# Shaping a nanobody against a DUF695 domain protein

The target was a DUF695 domain-containing protein from Aliiroseovarius marinus, and the binder was a nanobody (VHH) of 119 residues.

Target sequence: MTEDNIQLELPEPVFSLLNTSRGGLPAVVVVNGALLNFPHLEIFPWRLSIKVSYSVFAENEMPTVGEQEILNSISDKIEAAVLGSLTEFGSINTLFVARSTWAGTRELIFHVHDPDRADSTLQTLLGNEDWRRDWAYEMQHDPEWNDASAFLYLFSNAIGDGN

Starting nanobody sequence: QVQLVESGGGLVQAGGTLKLSCAASGSTSGILLMAWYRQAPGKQRELVASIDYNGATSYADSVKGRFTISKDNAENTLYLRMNSLKPEDTAVYYCKAFRGSGRILTYYWGQGTQVTVSS

Predicted structure:
């Protein structure tokens, strides 16, 4: 009698930069706040963590400006490749969750529908060039987004006061 | 359109077993994921188990080791075998399916089947 389908357009990213502290060290976190109330976590059940090492420190234990430019170049290429990879049905395969710069590591966090497509993309990308910094990735089945919630909670606190 | 019809619910004693079925019909090609949810009185609907098109499964901690999700692709039917049932498992159990195209997700709910576990 009633139509039982519901359509949702995946939200365009809304990025917030948050300065915080973790384990007594400064951290800079970029969070995609469009995911704060995203209701269908199980459709992207694979947490993809990509870690890019850095070792040229400013006084605040953050990367120097030059190191940050290198990290940005690397992370931009990784993000473009992974976010541009679609499912076999032409749907979005990957959501950007957060980027963290902390304690010698830039970590990119995504949630993925089809991990084999993401893996194939990243293996190809690793082989495309001689990367200026070492990076590696891992995927973990996390349909409830348990680990990503910490980043989204930081964003929730920030926007609760401003909007 | 995809239509989902659950069956197999009922009344069972604690420690018992039930097997739920969810028959999918209609435009079933392109389903990215199917899942079982449940909603107990006064609580939010919660994910119980899911299976993706590659066959990867996931379970809520409260049911892991007791429940098994499976899918018969030839029959377009999703199953949930529930062993060692507890009164806390009492809920309406819903089947859910997702299809996607570009940035659009379309999802479908079944009407639900009641599971009641008596002590």
């Amino acid at each position: 009698m009633t139509e039982d389908n519901i359509q949702l357009e995946l939200p365009e990213p809304v990025f917030s930069l948050l300065n915080t502290s973790r384990g007594g060290l400064p951290a800079v976190v970029v969070v995609n706040g469009a995911l704060l109330n995203f209701p269908h976590l199980e459709i992207f059940p694979w947490r993809l963590s990509i870690k890019v090492s850095y070792s040229v420190f400013a006084e605040n234990e953050m990367p120097t400006v030059g190191e940050q430019e290198i990290l940005n170049s690397i992370s931009d290429k990784i993000e473009a490749a992974v976010l541009g990879s679609l499912t076999e049905f032409g749907s979005i395969n990957t959501l950007f969750v957060a980027r963290s710069t902390w304690a010698g590591t830039r970590e990119l966090i995504f949630h993925v529908h089809d991990p084999d497509r993401a893996d194939s993309t990243l293996q190809t990308l690793l082989g495309n060039e001689d990367w200026r910094r070492d990076w590696a990735y891992e995927m973990q089945h996390d349909p409830e987004w348990n680990d990503a919630s910490a980043f989204l909670y930081l964003f929730s606190n920030a926007i609760g006061d401003g909007n | 359109q995809v239509q989902l019809v659950e069956s197999g619910g009922g009344l069972v004693q604690a420690g018992g077993t039930l097997k739920l079925s969810c028959a999918a019909s209609g435009s079933t090609s392109g389903i990215l994921l199917m899942a079982w949810y449940r909603q107990a009185p006064g609580k939010q609907r919660e994910l119980v188990a899911s299976i993706d098109y590659n066959g990867a499964t996931s379970y809520a901690d409260s049911v892991k080791g007791r429940f098994t999700i499976s899918k018969d692709n030839a029959e377009n039917t999703l199953y949930l075998r529930m062993n060692s049932l507890k009164p806390e498992d009492t809920a309406v159990y819903y089947c859910k399916a997702f299809r996607g195209s570009g940035r659009i997700l379309t999802y479908y709910w079944g009407q639900g089947t009641q599971v009641t576990v008596s002590s």

Residues are numbered sequentially along each chain, without an antibody numbering scheme. All structures and outcomes here were computed, and none was tested by experiment.

The site included an extended stretch near the target's N terminus (N5 to E12), a patch formed by H40, E42 and I43, a loop from T87 to I92, and the region around H113 and D114. In the starting model, the nanobody's CDR3 ran alongside the first of these like an added strand, its backbone hydrogen-bonding to target I6, L8 and L10. CDR1 lay against target E42, I43, F89 and H113, while CDR2 reached target D114 and P143.

Each design was made from the current lead, the best sequence up to that point, and compared with it.

## 1. R to Y at position 103

According to the prediction, replacing R with Y at position 103 in CDR3 made the binder worse at holding the target. The arginine had formed a salt bridge with target E12 and hydrogen bonds to the backbone of target L10 and P11. Tyrosine kept the main-chain pairing with L10 and still touched target I92, but lost those side-chain bonds. A neutral ring was probably a poor substitute for a flexible, positive donor beside an acid and backbone carbonyls.

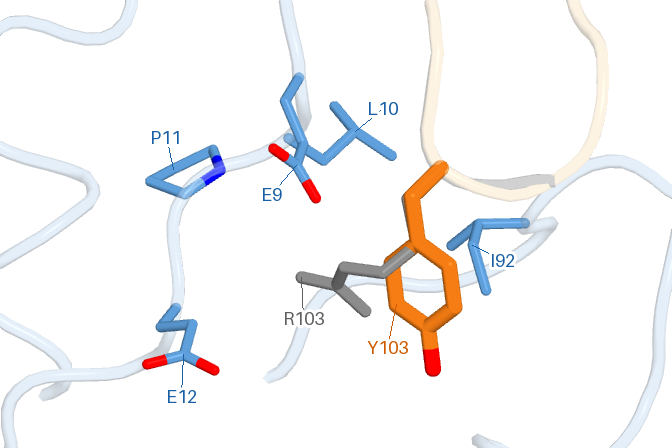
R to Y at position 103, with the old side chain in gray, the new one in orange, and target residues including L10, P11, E12 and I92 in blue. Only one of the repeated predictions is pictured each time, with dashes for its possible hydrogen bonds; the text counts only contacts that most of the models share.

## 2. F to L at position 98 and Y to R at position 108

Here two CDR3 replacements, F to L at position 98 and Y to R at position 108, sharply lowered predicted binding. Binder F98 had rested against target H40, E42 and I43, and binder Y108 against target N5. The variant could not be placed reliably on the target. Losing aromatic surface may have mattered, but neither replacement could be blamed separately.

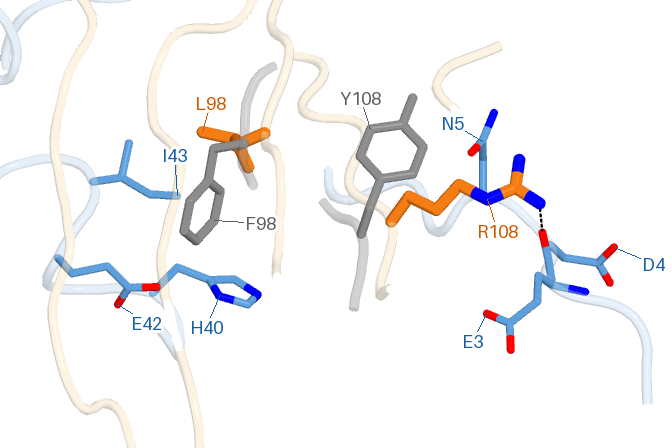
F to L at position 98 and Y to R at position 108, near target N5, H40, E42 and I43.

## 3. L to D at position 32

In silico, affinity declined relative to the current lead when L became D at position 32 in CDR1. Leucine had nestled among target I43, F89 and H113, and the aspartate variant gave no dependable binding geometry. A likely reason is the cost of removing water from a carboxylate in such a nonpolar setting.

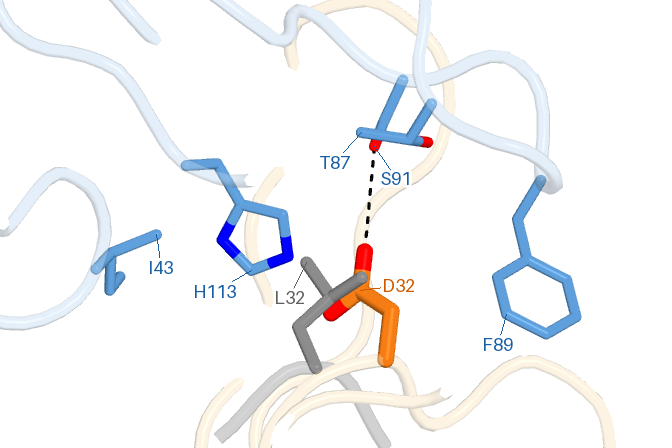
L to D at position 32, among target residues including I43, F89 and H113.

## 4. G to T at position 102

The prediction was that replacing G with T at position 102 in CDR3 weakened the binder's hold. Glycine had made main-chain hydrogen bonds with target G90 and I92, and threonine retained them, although neighbouring binder R103 lost its packing against target L10. The turn may have needed glycine's conformational freedom, which a branched side chain restricts.

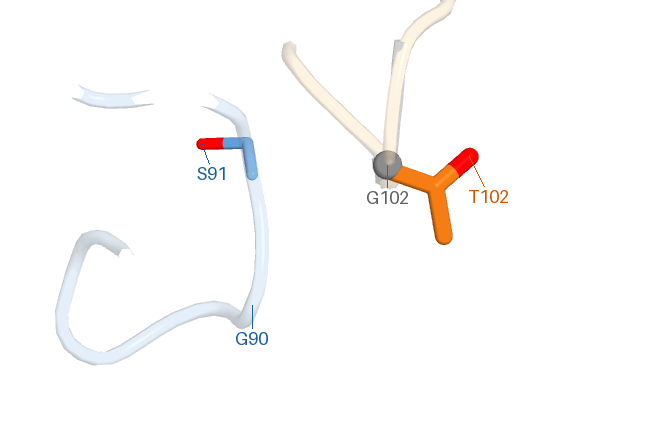
G to T at position 102, beside target G90 and S91.

## 5. R to K at position 103 and L to F at position 105

Here R to K at position 103 and L to F at position 105, both in CDR3, lowered modelled binding. Lysine preserved the salt bridge to target E12 and the main-chain pairing, but lacked arginine's side-chain bonds to target L10 and P11 and its packing against L10 and I92. Phenylalanine kept leucine's contacts and also reached target F44 and S91, while binder L32 lost touch with target I43. The added contacts did not yield a better design, and either replacement could have caused the decline.

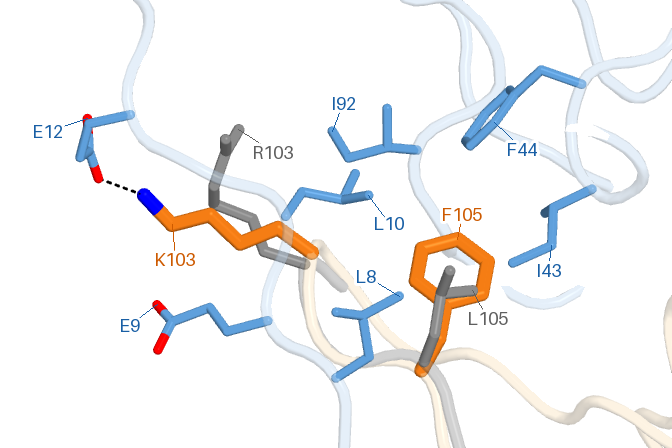
R to K at position 103 and L to F at position 105, with target residues including L10, E12, I43 and F44.

## 6. L to Y at position 33

In silico, the variant with L to Y at position 33 in CDR1 had an affinity on par with the current lead. Leucine had touched target E42, and the larger ring extended to target I43. However, binder L32 lost its own contact with I43, and framework Y37 lost its hydrogen bond to target E42. Gains and losses apparently balanced, and the starting sequence remained the current lead.

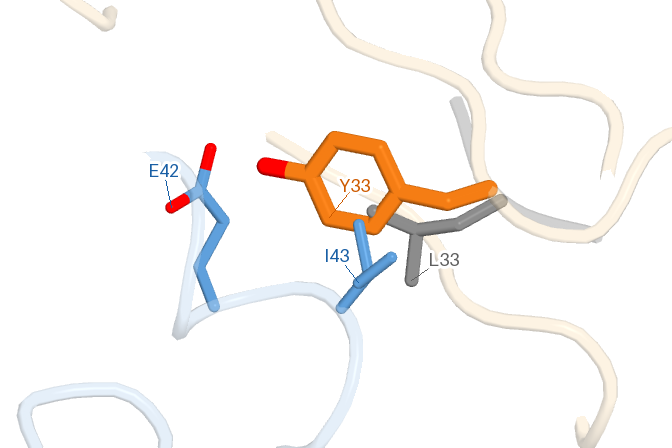
L to Y at position 33, beside target E42 and I43.

## 7. F to Y at position 98

According to the prediction, F to Y at position 98 in CDR3 made the binder better at holding the target. The ring still lay against target H40, E42 and I43, and its new hydroxyl hydrogen-bonded to H40 and E42. Binder K96 gave up its bond to target H40. Tyrosine seemed to suit this mixed patch by preserving the aromatic fit while satisfying polar neighbours. This design became the current lead.

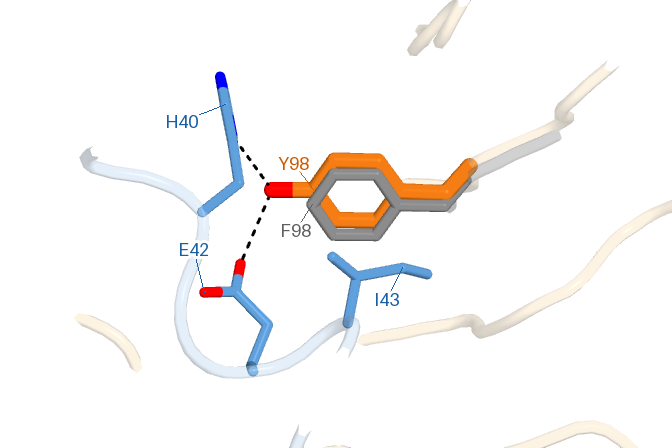
F to Y at position 98, with target H40, E42 and I43.

## 8. N to S at position 54 and G to R at position 100

Here N to S at position 54 in CDR2, together with G to R at position 100 in CDR3, greatly reduced expected binding. In the current lead, binder N54 hydrogen-bonded to target D114, and binder G100 only grazed target F89 and S91. No trustworthy complex emerged for the variant. Arginine may have crowded the loop, or serine may have been too short to reach D114, but the paired change could not distinguish these ideas.

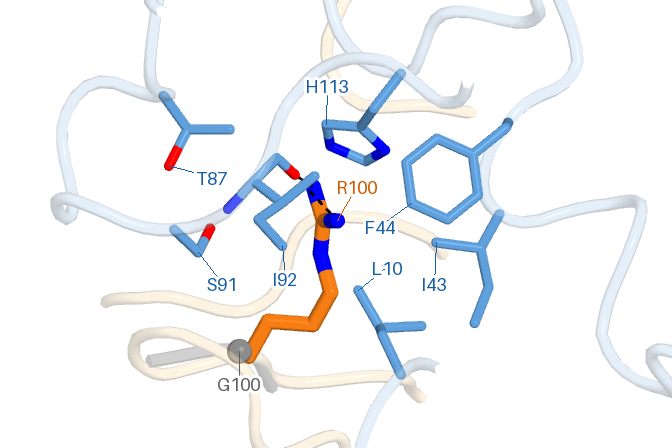
G to R at position 100, with target residues including I43, S91, I92 and H113.

## 9. G to I at position 102

Computed affinity fell far below that of the current lead with G to I at position 102 in CDR3. The main-chain bonds to target G90 and I92 survived, but farther along the loop, binder T106 lost its hydrogen bond to target Q7 and binder Y107 its contact with target L8. Isoleucine, like threonine, branches next to the backbone. Together, the two designs suggested that such branching here disturbed how CDR3 lay along the target.

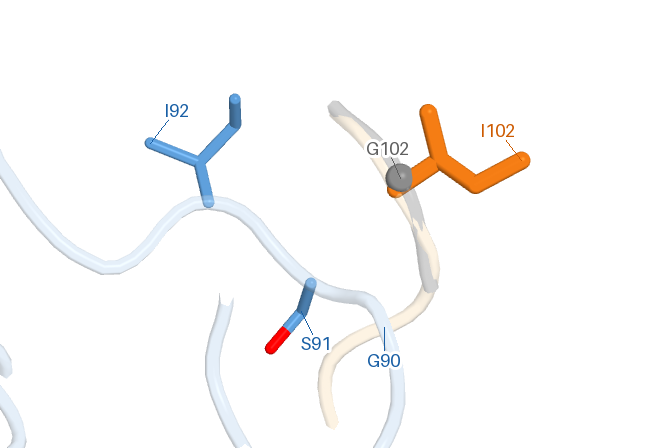
G to I at position 102, beside target G90, S91 and I92.

## 10. D to S at position 52 and Y to F at position 98

By the prediction, D to S at position 52 in CDR2 and Y to F at position 98 in CDR3 left the binder no better or worse at holding the target. Serine, like the aspartate before it, only brushed target H113. Restoring phenylalanine removed the hydroxyl's bonds to target H40 and E42. Since tyrosine had helped on its own, removing the charge at position 52 may have offset that loss, although the contacts showed no compensation. The current lead kept D52 and Y98.

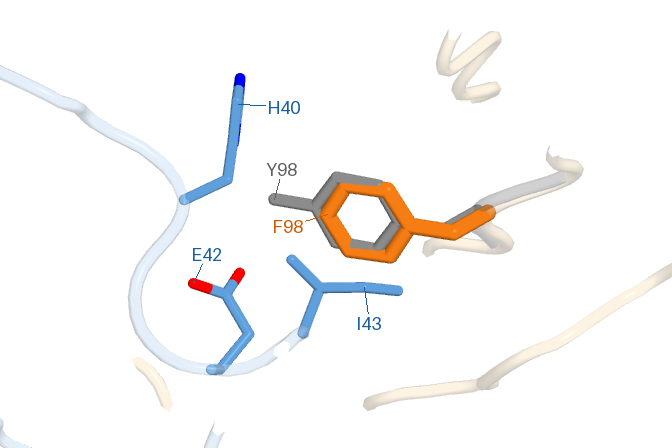
Y to F at position 98, with target H40, E42 and I43.

## 11. Y to D at position 53

Here Y to D at position 53 in CDR2 kept predicted binding steady. In the current lead, tyrosine leaned against target E88 and F89 and hydrogen-bonded to E88. Aspartate retained contact with F89 and bonded to target H113 instead, while binder L32 lost its backbone bond to that histidine. The position appeared able to exchange one polar partner for another. The replacement was not carried forward.

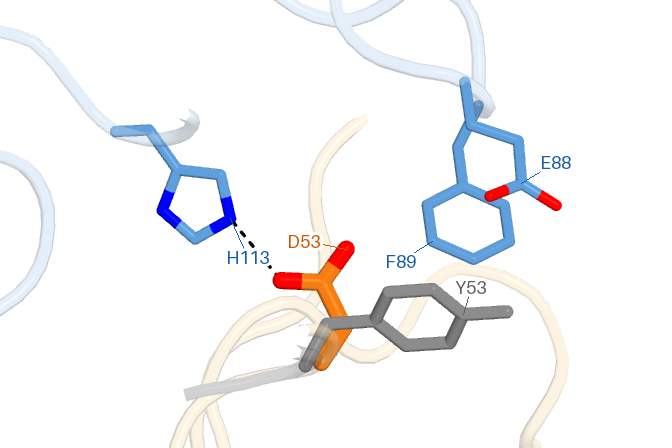
Y to D at position 53, near target E88, F89 and H113.

## 12. A to Y at position 56

In silico, affinity improved over the current lead with A to Y at position 56 in CDR2. Alanine had scarcely reached target W46. Tyrosine settled against target W46 and P115 and hydrogen-bonded to target D116, with no contact lost elsewhere. Tryptophan and proline both offer good surfaces for an aromatic ring, so the gain plausibly came from covering them while placing a hydroxyl beside an acid. This design, carrying Y56 and Y98, became the current lead.

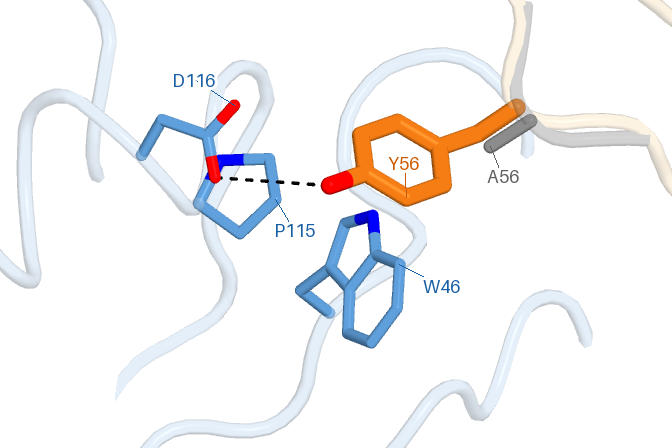
A to Y at position 56, with target W46, P115 and D116.

## 13. L to P at position 32

According to the prediction, L to P at position 32 in CDR1 made the binder much worse at holding the target. Leucine had contacted target I43, T87 and H113, and its backbone had hydrogen-bonded to H113. With proline, the binder's placement became uncertain. Proline lacks an amide hydrogen and constrains the backbone, so it may have disrupted both that bond and the shape of the loop.

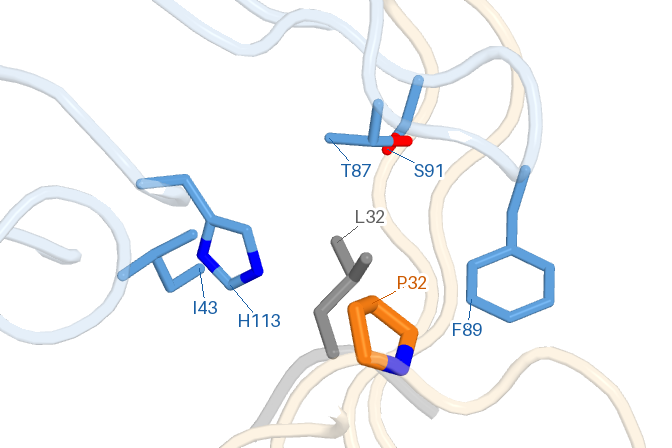
L to P at position 32, among target residues including I43, T87 and H113.

## 14. N to R at position 54

Here N to R at position 54 in CDR2 left modelled binding about level. Asparagine's hydrogen bond to target D114 gave way to salt bridges with target D114 and D116 and contact with P115, while binder L32 lost its backbone bond to target H113. Surface salt bridges often repay little more than the cost of shedding water and ordering a long side chain, which may have applied here. The current lead retained N54.

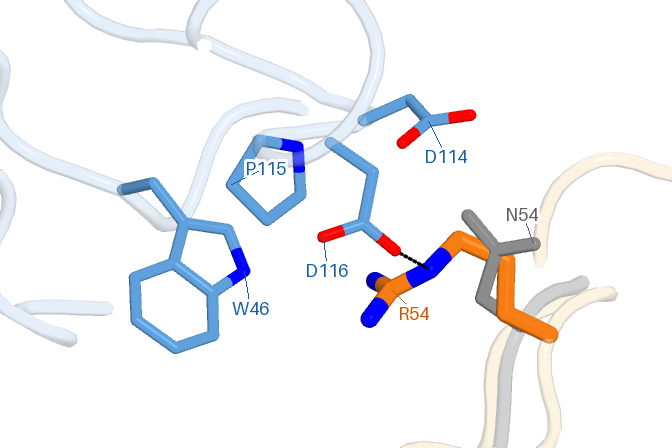
N to R at position 54, near target W46, D114, P115 and D116.

## 15. L to I at position 32 and D to N at position 52

With L to I at position 32 in CDR1 and D to N at position 52 in CDR2, computed affinity rose above that of the current lead. Isoleucine kept the packing and backbone bond to target H113, though it no longer touched target I43 or T87. Asparagine hydrogen-bonded to the backbone of H113, which aspartate had hardly engaged. Binder Y53 also gained contact with target T87 and a bond to the backbone of target E88.

A neutral amide can donate a hydrogen bond and may have suited this acidic neighbourhood better than a carboxylate, but neither replacement was tested alone. Both were carried into the current lead.

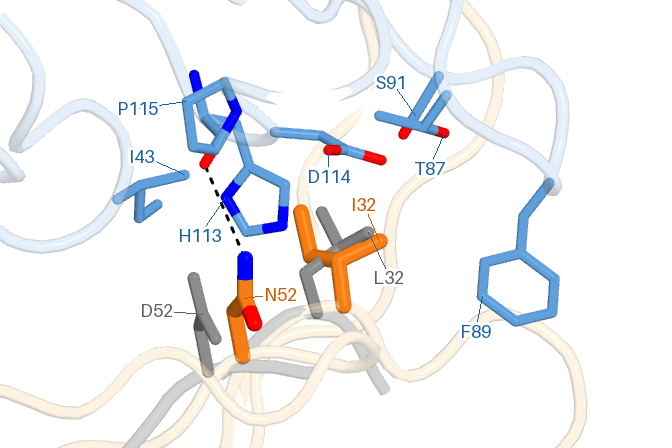
L to I at position 32 and D to N at position 52, with target residues including I43, T87, H113 and D114.

## 16. Y to D at position 53 and S to T at position 58

The prediction was that Y to D at position 53 and S to T at position 58, both in CDR2, left the binder's hold about the same. Tyrosine had spread across target T87, E88, F89, H113 and D114. Aspartate touched F89 and bonded to H113, but brought its negative charge close to E88. Threonine kept serine's hydrogen bond to target H141 and added packing against H141 and P143, possibly offsetting any loss. Neither replacement was kept.

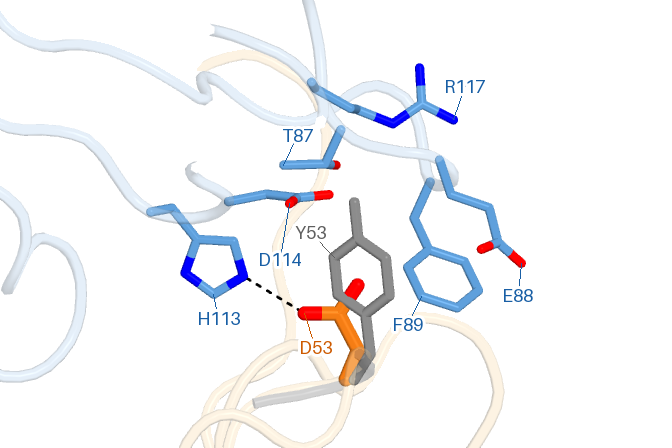
Y to D at position 53, with target residues including E88, F89, H113 and D114.

## The final design and what the target wants

The best design overall was design 15, whose predicted binding was far better than that of the start and whose interface was modelled with confidence. It carried L to I at position 32, D to N at position 52, A to Y at position 56 and F to Y at position 98.

Final nanobody sequence: QVQLVESGGGLVQAGGTLKLSCAASGSTSGIILMAWYRQAPGKQRELVASINYNGYTSYADSVKGRFTISKDNAENTLYLRMNSLKPEDTAVYYCKAYRGSGRILTYYWGQGTQVTVSS

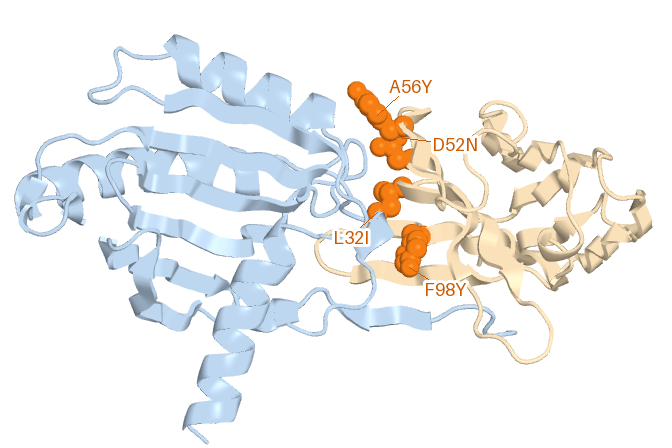
The whole final complex, with the target in pale blue, the binder in pale orange and the side chains that differ from the start as orange spheres.

The predictions favored a CDR3 that paired its backbone with the target's N-terminal stretch through binder R103, L105 and Y107. Within that loop they preferred glycine at position 102 and arginine at 103, which engaged both target E12 and the nearby backbone. Binder K96 and framework Y37 supplied polar partners for target E42.

They also favored tyrosine where a packing surface adjoined an acid: at position 98 against target H40, E42 and I43, and at position 56 against target W46, P115 and D116. Around target H113, the preferred combination was an aliphatic residue at position 32 with a neutral amide at 52. Positions 33, 53 and 54 each tolerated a quite different side chain without a predicted gain.

The predictions argued against aspartate or proline at position 32, branched residues at 102 and tyrosine at 103. They also disfavored, as pairs, L98 with R108, S54 with R100, and K103 with F105 in the binder.